Scientist: The target is a conserved domain protein from Acaryochloris: MAENGVQDRVKLVFSDILDIDLQTISDDLGPDNCDSWDSMNNLRLITALEEEFSISFSMEEISSMVDISRVFELIESKS

The starting nanobody, numbered sequentially, is: EVQLVESGGGLVRAGGSLRLSCAASLRTFSFSTGIMGWFRQDPGKEREFVAAILVRNGLSSYPDSVKGRFTISKDNARNAVYLQMNNLKPEDTAVYYCAVQVISSSSRRLKEYWGQGTQVTVSS

Predicted complex (target, then binder):
């Protein structure tokens, strides 16, 4: 139940921060295929995800966030 | 609420340096969360991103126009961030605003707080 909601909640955060349609978010969404996922918005995403899920990302984890699927994995492993 | 106090602006010749300071003075801001940063603006134009730092871990970000010349840093003890501006150019002339962005725990929305701005003028 909570695991199915994790991906939906992550996508809502991405939609809000990156100002993109929720329906356009594929599992391979990343900085290389999303112009609004720039360095400033990357900081905003990190902050919003940490607040949404009440977690903290290490610098190593942050550097590994090459696409939204990796973000799903990281958050699911910390739940 | 967040109160932001900028200082350090002024007049400097091209090639010179300035250090801007921004202190967050408030009861509700947790320095362990959020983003602090600097934006700049000429009259009649949109604000331009200059530098930002993630308060928790110090991860920083810059646009290409200032990368290598400007450095943002934080001082957790003072709830403050600094912008070291080196090799200043006339095109860096602007009003510089400190900003804080936090996620409200009650609404899940980004809240932005802005300082009053400090003038930086770079003469030839």
């Amino acid at each position: 139940m909570a695991e199915n909601g994790v991906q939906d909640r992550v996508k809502l955060v991405f939609s809000d921060i990156l100002d993109i349609d929720l329906q356009t978010i594929s599992d391979d969404l990343g900085p290389d295929n999303c112009d609004s996922w720039d360095s400033m918005n990357n900081l905003r995403l990190i902050t919003a995800l940490e607040e949404e899920f009440s977690i903290s990302f290490s610098m190593e984890e942050i550097s590994s966030m090459v696409d939204i699927s990796r973000v799903f994995e990281l958050i699911e492993s910390k739940s | 609420e967040v109160q932001l106090v900028e200082s350090g602006g002024g007049l400097v010749r091209a090639g010179g340096s300035l250090r801007l300071s921004c202190a967050a003075s408030l009861r509700t801001f947790s320095f362990s969360t959020g983003i602090m940063g600097w934006f700049r603006q000429d009259p009649g134009k949109e604000r331009e991103f200059v530098a930002a730092i993630l308060v928790r871990n110090g991860l920083s970000s810059y646009p290409d126009s200032v990368k290598g010349r400007f450095t943002i840093s934080k001082d957790n003890a003072r709830n403050a961030v600094y912008l070291q501006m080196n090799n200043l150019k006339p095109e860096d002339t602007a009003v510089y605003y400190c900003a804080v962005q936090v996620i409200s725990s009650s609404s899940r929305r980004l809240k932005e707080y802005w300082g009053q701005g400090t003038q930086v003028t770079v003469s030839s």

Colleague: All structures and binding effects here are computed and would need experimental confirmation.

Scientist: Would G34L with L54F compromise the binder's hold?

Colleague: Yes, the predicted hold weakens. Originally, G34 in CDR1 grazes target T47, and L54 in CDR2 rests against target L43. Both replacements add bulk and might crowd that helix, but the variant has no reliable pose to check.

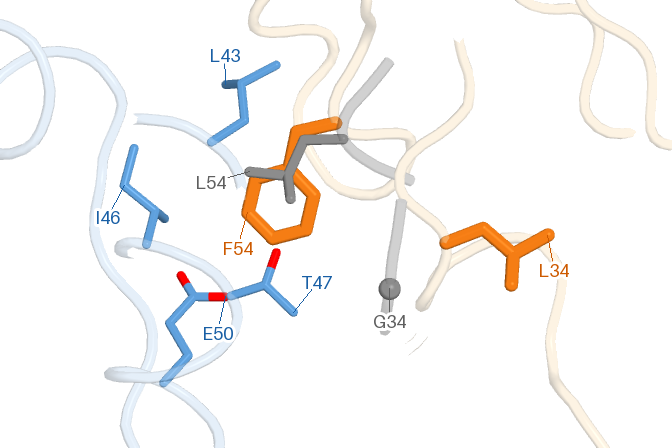
G34L and L54F near target L43, I46, T47 and E50, with old side chains gray, new ones orange and target residues blue. The close-ups each come from a single predicted structure, whose polar contacts are dashed; the text goes by what most predictions agree on, which may be fewer bonds.

Scientist: Does L59G cost us anything?

Colleague: Yes, predicted binding drops. Binder L59, in CDR2, covers a hydrophobic patch of target L43, M59 and I62. The variant's placement is uncertain, but glycine has no side chain to fill that space.

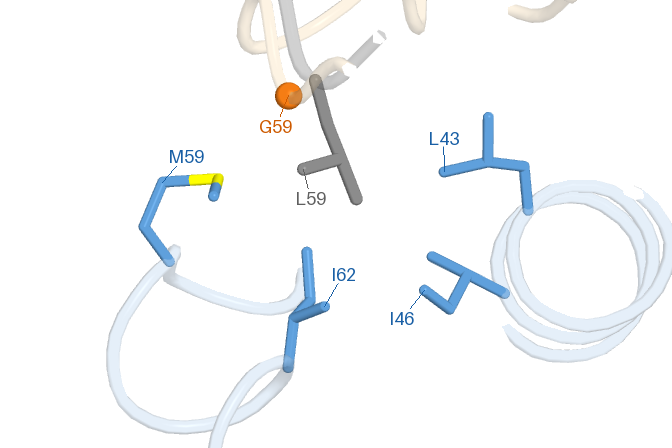
L59G beside target L43, I46, M59 and I62.

Scientist: Suppose we introduce I35Q and L59M. What happens?

Colleague: Predicted binding falls sharply, with no dependable pose. Binder I35, in CDR1, sits against target M40, L43, R44 and T47. A polar amide may suit that largely greasy surface poorly, though methionine also replaces a well-packed leucine, so either could be responsible.

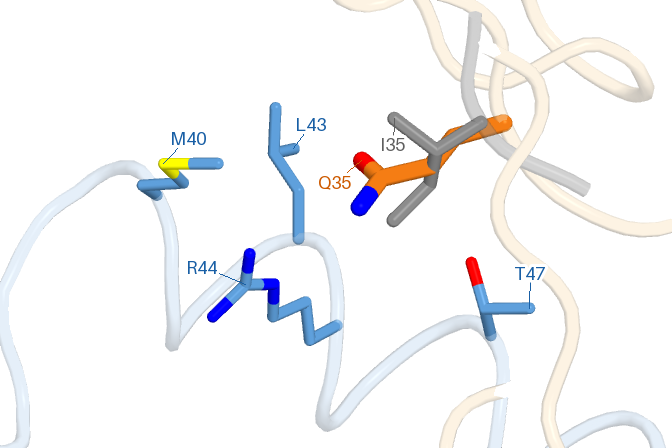
I35Q beside target M40, L43, R44 and T47.

Scientist: Is the interaction likely to be reinforced by N57L with S106R?

Colleague: Yes, likely reinforced, and this variant becomes the current lead. Binder position 57, in CDR2, touches target M59 before and after, and leucine is plausibly a better partner for methionine. Position 106, in CDR3, makes no lasting contact either way. Neither mutation is tried alone, so the credit stays unassigned.

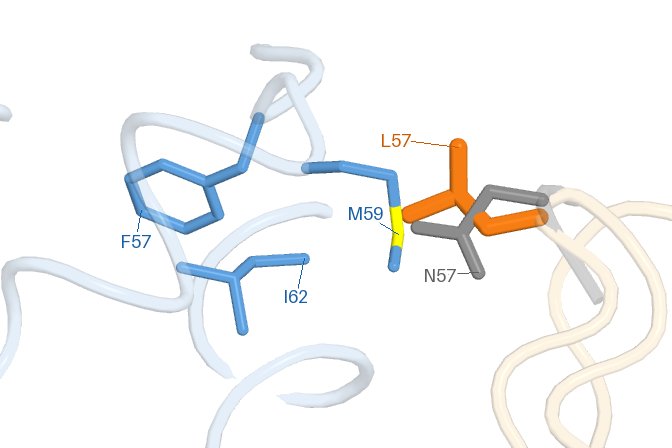
N57L near target F57, M59 and I62.

Scientist: What's the effect of I103P?

Colleague: Positive, as predicted, so the current lead gains P103. In CDR3, isoleucine contacts target T47 and A48, whereas proline contacts T47 and E51. Binder R108 also gains packing against target L12 and D16, and binder R109 hydrogen-bonds to the D16 backbone. Proline's rigid ring may shape the loop to present those neighbors.

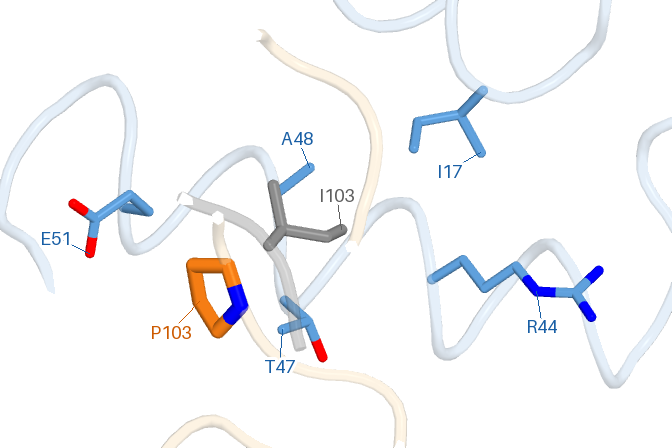
I103P near target T47, A48 and E51.

Scientist: Would I35L with P103I loosen the hold?

Colleague: Yes, the modelled hold is far weaker. Leucine at binder 35 keeps target L43 and R44 but misses M40. Restoring isoleucine at 103 trades target T47 and E51 for A48, and binder R108 and R109 lose contacts with target D16. A new salt bridge from binder E112 to target R44 doesn't compensate. Undoing the proline probably explains part, and leucine's different branching may add to it.

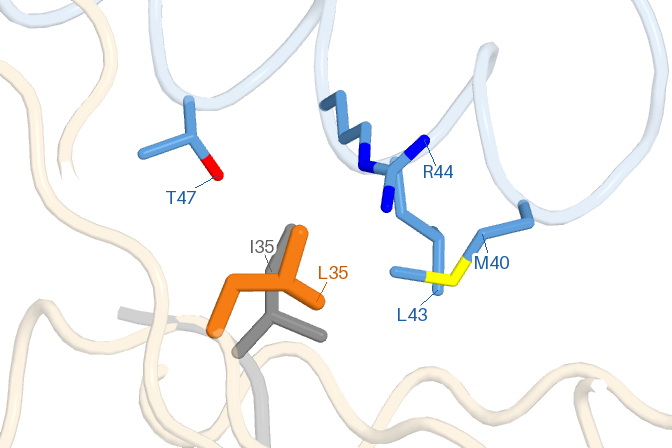
I35L beside target M40, L43, R44 and T47.

Scientist: Is there a cost to L110V?

Colleague: Yes, some predicted binding is lost. Binder L110, in CDR3, reaches target R44, T47 and A48, while the shorter valine reaches only R44. Other contacts shift, and binder I35 loses target M40. Leucine's reach seems to matter.

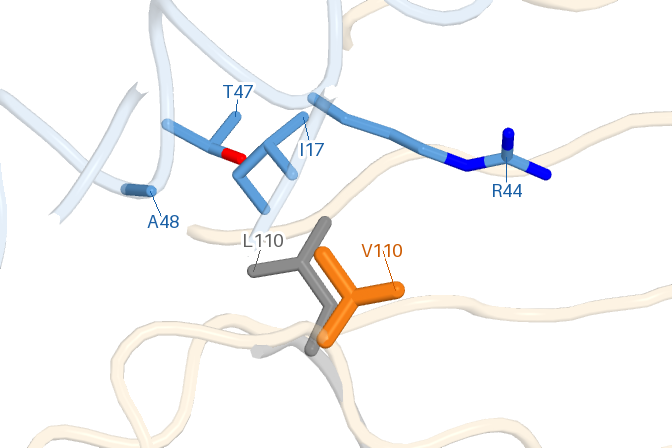
L110V near target I17, R44, T47 and A48.

Scientist: If we introduce I35L and R56Y, what happens?

Colleague: Predicted binding decreases greatly, and no convincing pose emerges. In the current lead, R56 of CDR2 forms a salt bridge with target E50 and a hydrogen bond to the target's F57 backbone. Tyrosine cannot supply that charge, but I35L also appears in an earlier large loss, so both are suspect.

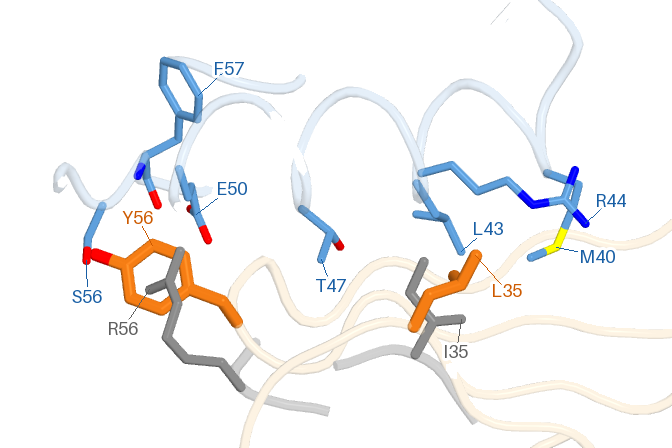
I35L and R56Y laid onto the earlier pose, near target M40, L43, E50 and F57.

Scientist: Are I53E and S61M likely to strengthen the interaction?

Colleague: No, it is likely left much as is, and the current lead stays. Both sit in CDR2. Position 53 only brushes target L43 with either side chain. Methionine at 61 gives up serine's hydrogen bond to target S39 but still meets L43, while the binder's framework F39 picks up target M40. That packing may offset the lost bond.

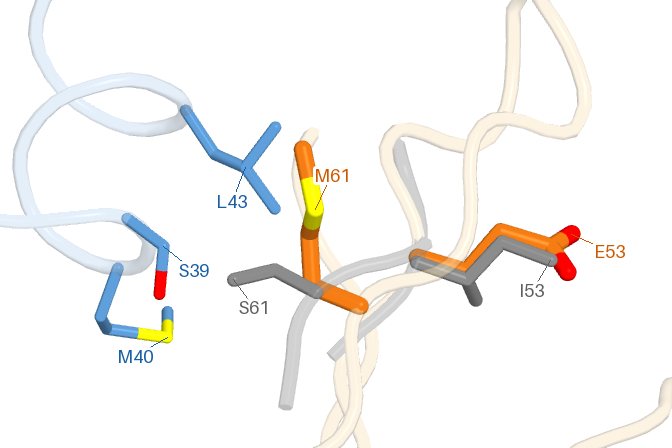
I53E and S61M near target S39, M40 and L43.

Scientist: What do R56Q and R108K do?

Colleague: Negative, strongly so in the prediction, which offers no trustworthy pose. Glutamine removes the charge that binder R56 pairs with target E50. Lysine keeps the charge of binder R108, which lies against target L12, V13 and D16. Losing the salt bridge is the likelier cause, though it isn't isolated.

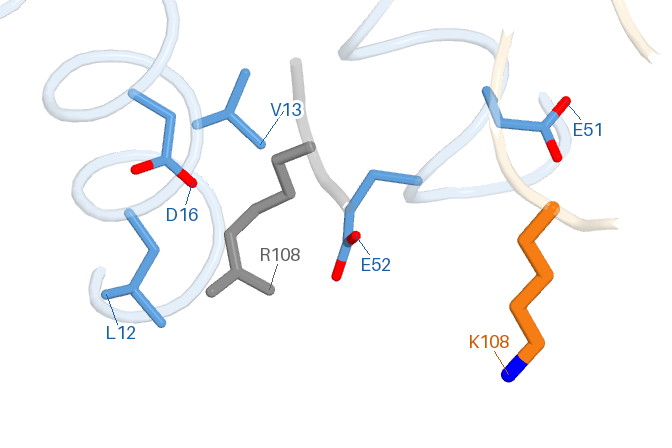
R108K laid onto the earlier pose, near target L12, V13 and D16.

Scientist: Would L54R with L110Y compromise the hold?

Colleague: Yes, severely, by the prediction. Binder L54 skims target L43, I46 and T47, an awkward setting for a charge. Tyrosine may be too large for binder L110's place against target R44, T47 and A48. Without a credible pose, both explanations are guesses.

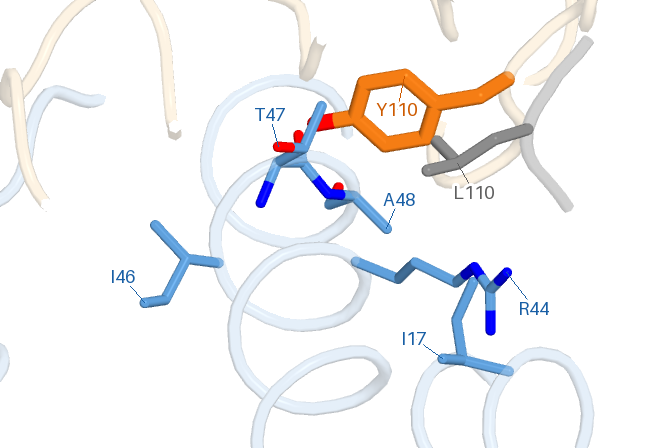
L110Y laid onto the earlier pose, near target R44, T47 and A48.

Scientist: Do T33P and I53M cost anything?

Colleague: Yes, predicted binding declines. Before and after, position 33 in CDR1 only grazes target T47, and binder 53 only grazes target L43. However, binder I35 loses target M40, and binder S61 loses packing against target S39. The effect may be indirect, through altered loop shape.

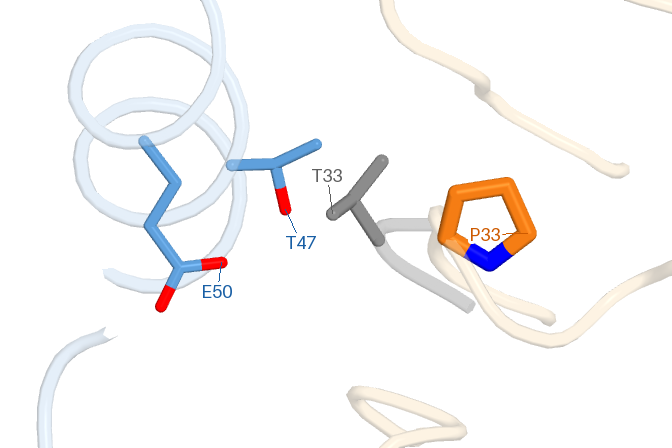
T33P near target T47 and E50.

Scientist: Say we introduce E112T. What happens?

Colleague: Predicted binding stays about level, and we keep the current lead. E112, in CDR3, has just a glancing contact with target R44, and threonine has no persistent one. Binder R109's salt bridge to target D19 and binder L110's contact with target T47 also disappear, apparently at little cost.

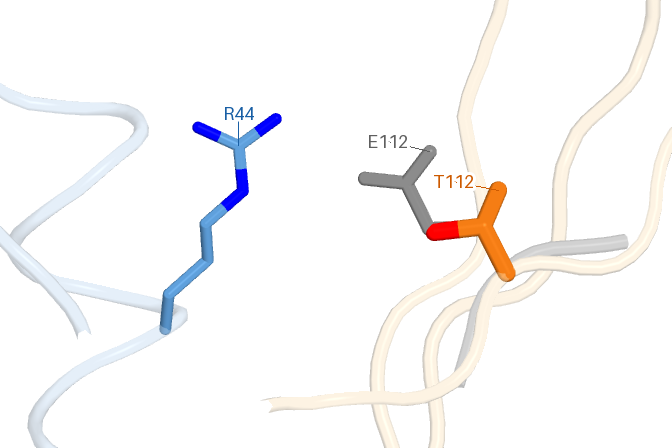
E112T near target R44.

Scientist: Is the interaction reinforced by Q101K with P103V?

Colleague: No, it is likely badly undermined. Q101, in CDR3, hydrogen-bonds to target R44, whereas lysine merely brushes target M40 and may be repelled by that arginine. Valine at 103 meets target T47, A48 and E51 only lightly, and binder R108 loses target L12 and V13. Charge, loop shape or both could be responsible.

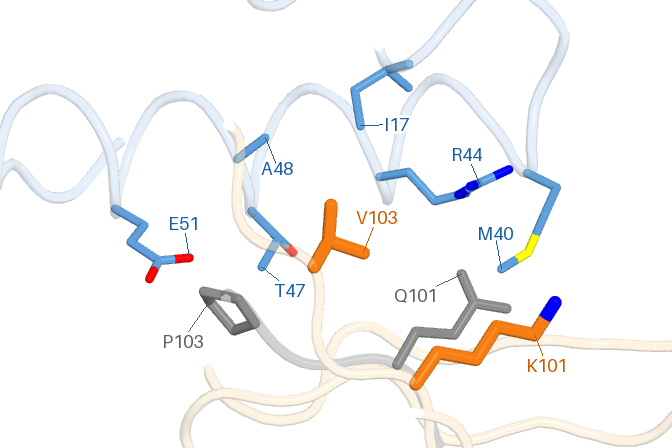
Q101K and P103V near target M40, R44, T47 and E51.

Scientist: What's the effect of R109W?

Colleague: Negative, according to the prediction. Binder R109 bonds to the target's D16 backbone and pairs with D19. Tryptophan spreads across target L12, V13, D16, A48 and E52, hydrogen-bonding to E52. Yet binder R108 loses target L12 and V13, and binder I35 loses target M40. The ring may displace its neighbors while sacrificing a charge suited to this acidic patch.

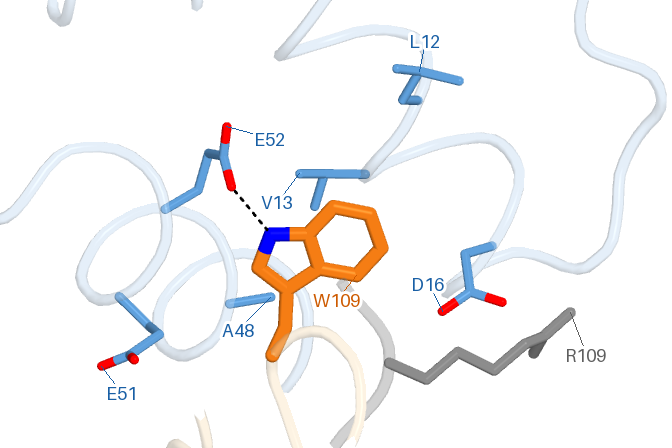
R109W near target L12, V13, D16 and E52, with the old binder laid onto the new pose.

Scientist: Would Q101I with R108K compromise the hold?

Colleague: Unlikely; the predicted hold tightens, making this the current lead. Isoleucine at 101 gives up the hydrogen bond to target R44 and lightly touches M40 and R44. Lysine at 108 swaps packing on target L12, V13 and D16 for a salt bridge with D19, replacing binder R109's. Binder F39 also gains target M40. Neither mutation can be credited alone, but lysine's acceptability here points further toward R56Q in the earlier loss.

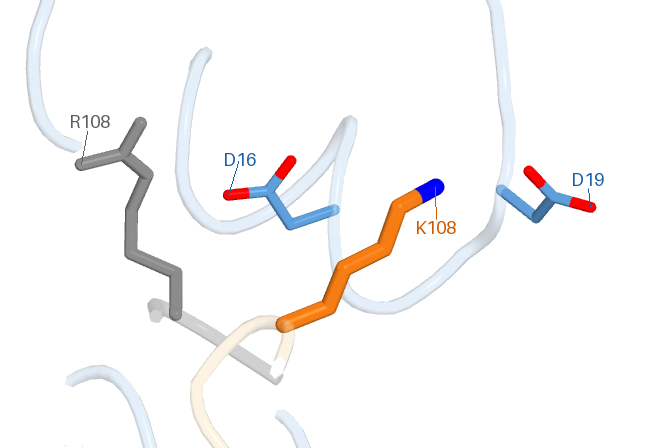
R108K near target D16 and D19, with the old binder laid onto the new pose.

Scientist: Which design is best overall?

Colleague: That one, carrying N57L, Q101I, I103P, S106R and R108K. It is predicted to bind far better than the start, with a confidently modelled interface: EVQLVESGGGLVRAGGSLRLSCAASLRTFSFSTGIMGWFRQDPGKEREFVAAILVRLGLSSYPDSVKGRFTISKDNARNAVYLQMNNLKPEDTAVYYCAVIVPSSRSKRLKEYWGQGTQVTVSS

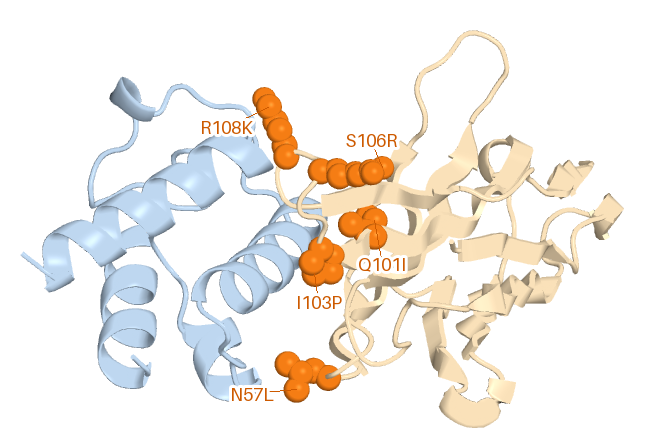
The final complex, with the target pale blue, the binder pale orange and changed side chains as orange spheres.

Scientist: So what does this target want from a binder?

Colleague: The predictions favor hydrophobic cover for target M40, L43, M59 and I62, supplied by binder I35, L57 and L59, with framework F39 and F49. They favor proline at binder 103 and leucine at 110 along the target's R44 to E51 stretch. Around these, they favor positive charges facing acids: binder R56 at target E50, K108 at D19, and R109 at D16 and E52.

They disfavor shrinking binder L59 or L110 and putting tryptophan at 109. From paired mutations, and so less certainly, they also disfavor replacing binder I35 or R56, enlarging L54 or L110, and placing lysine at 101 beside target R44.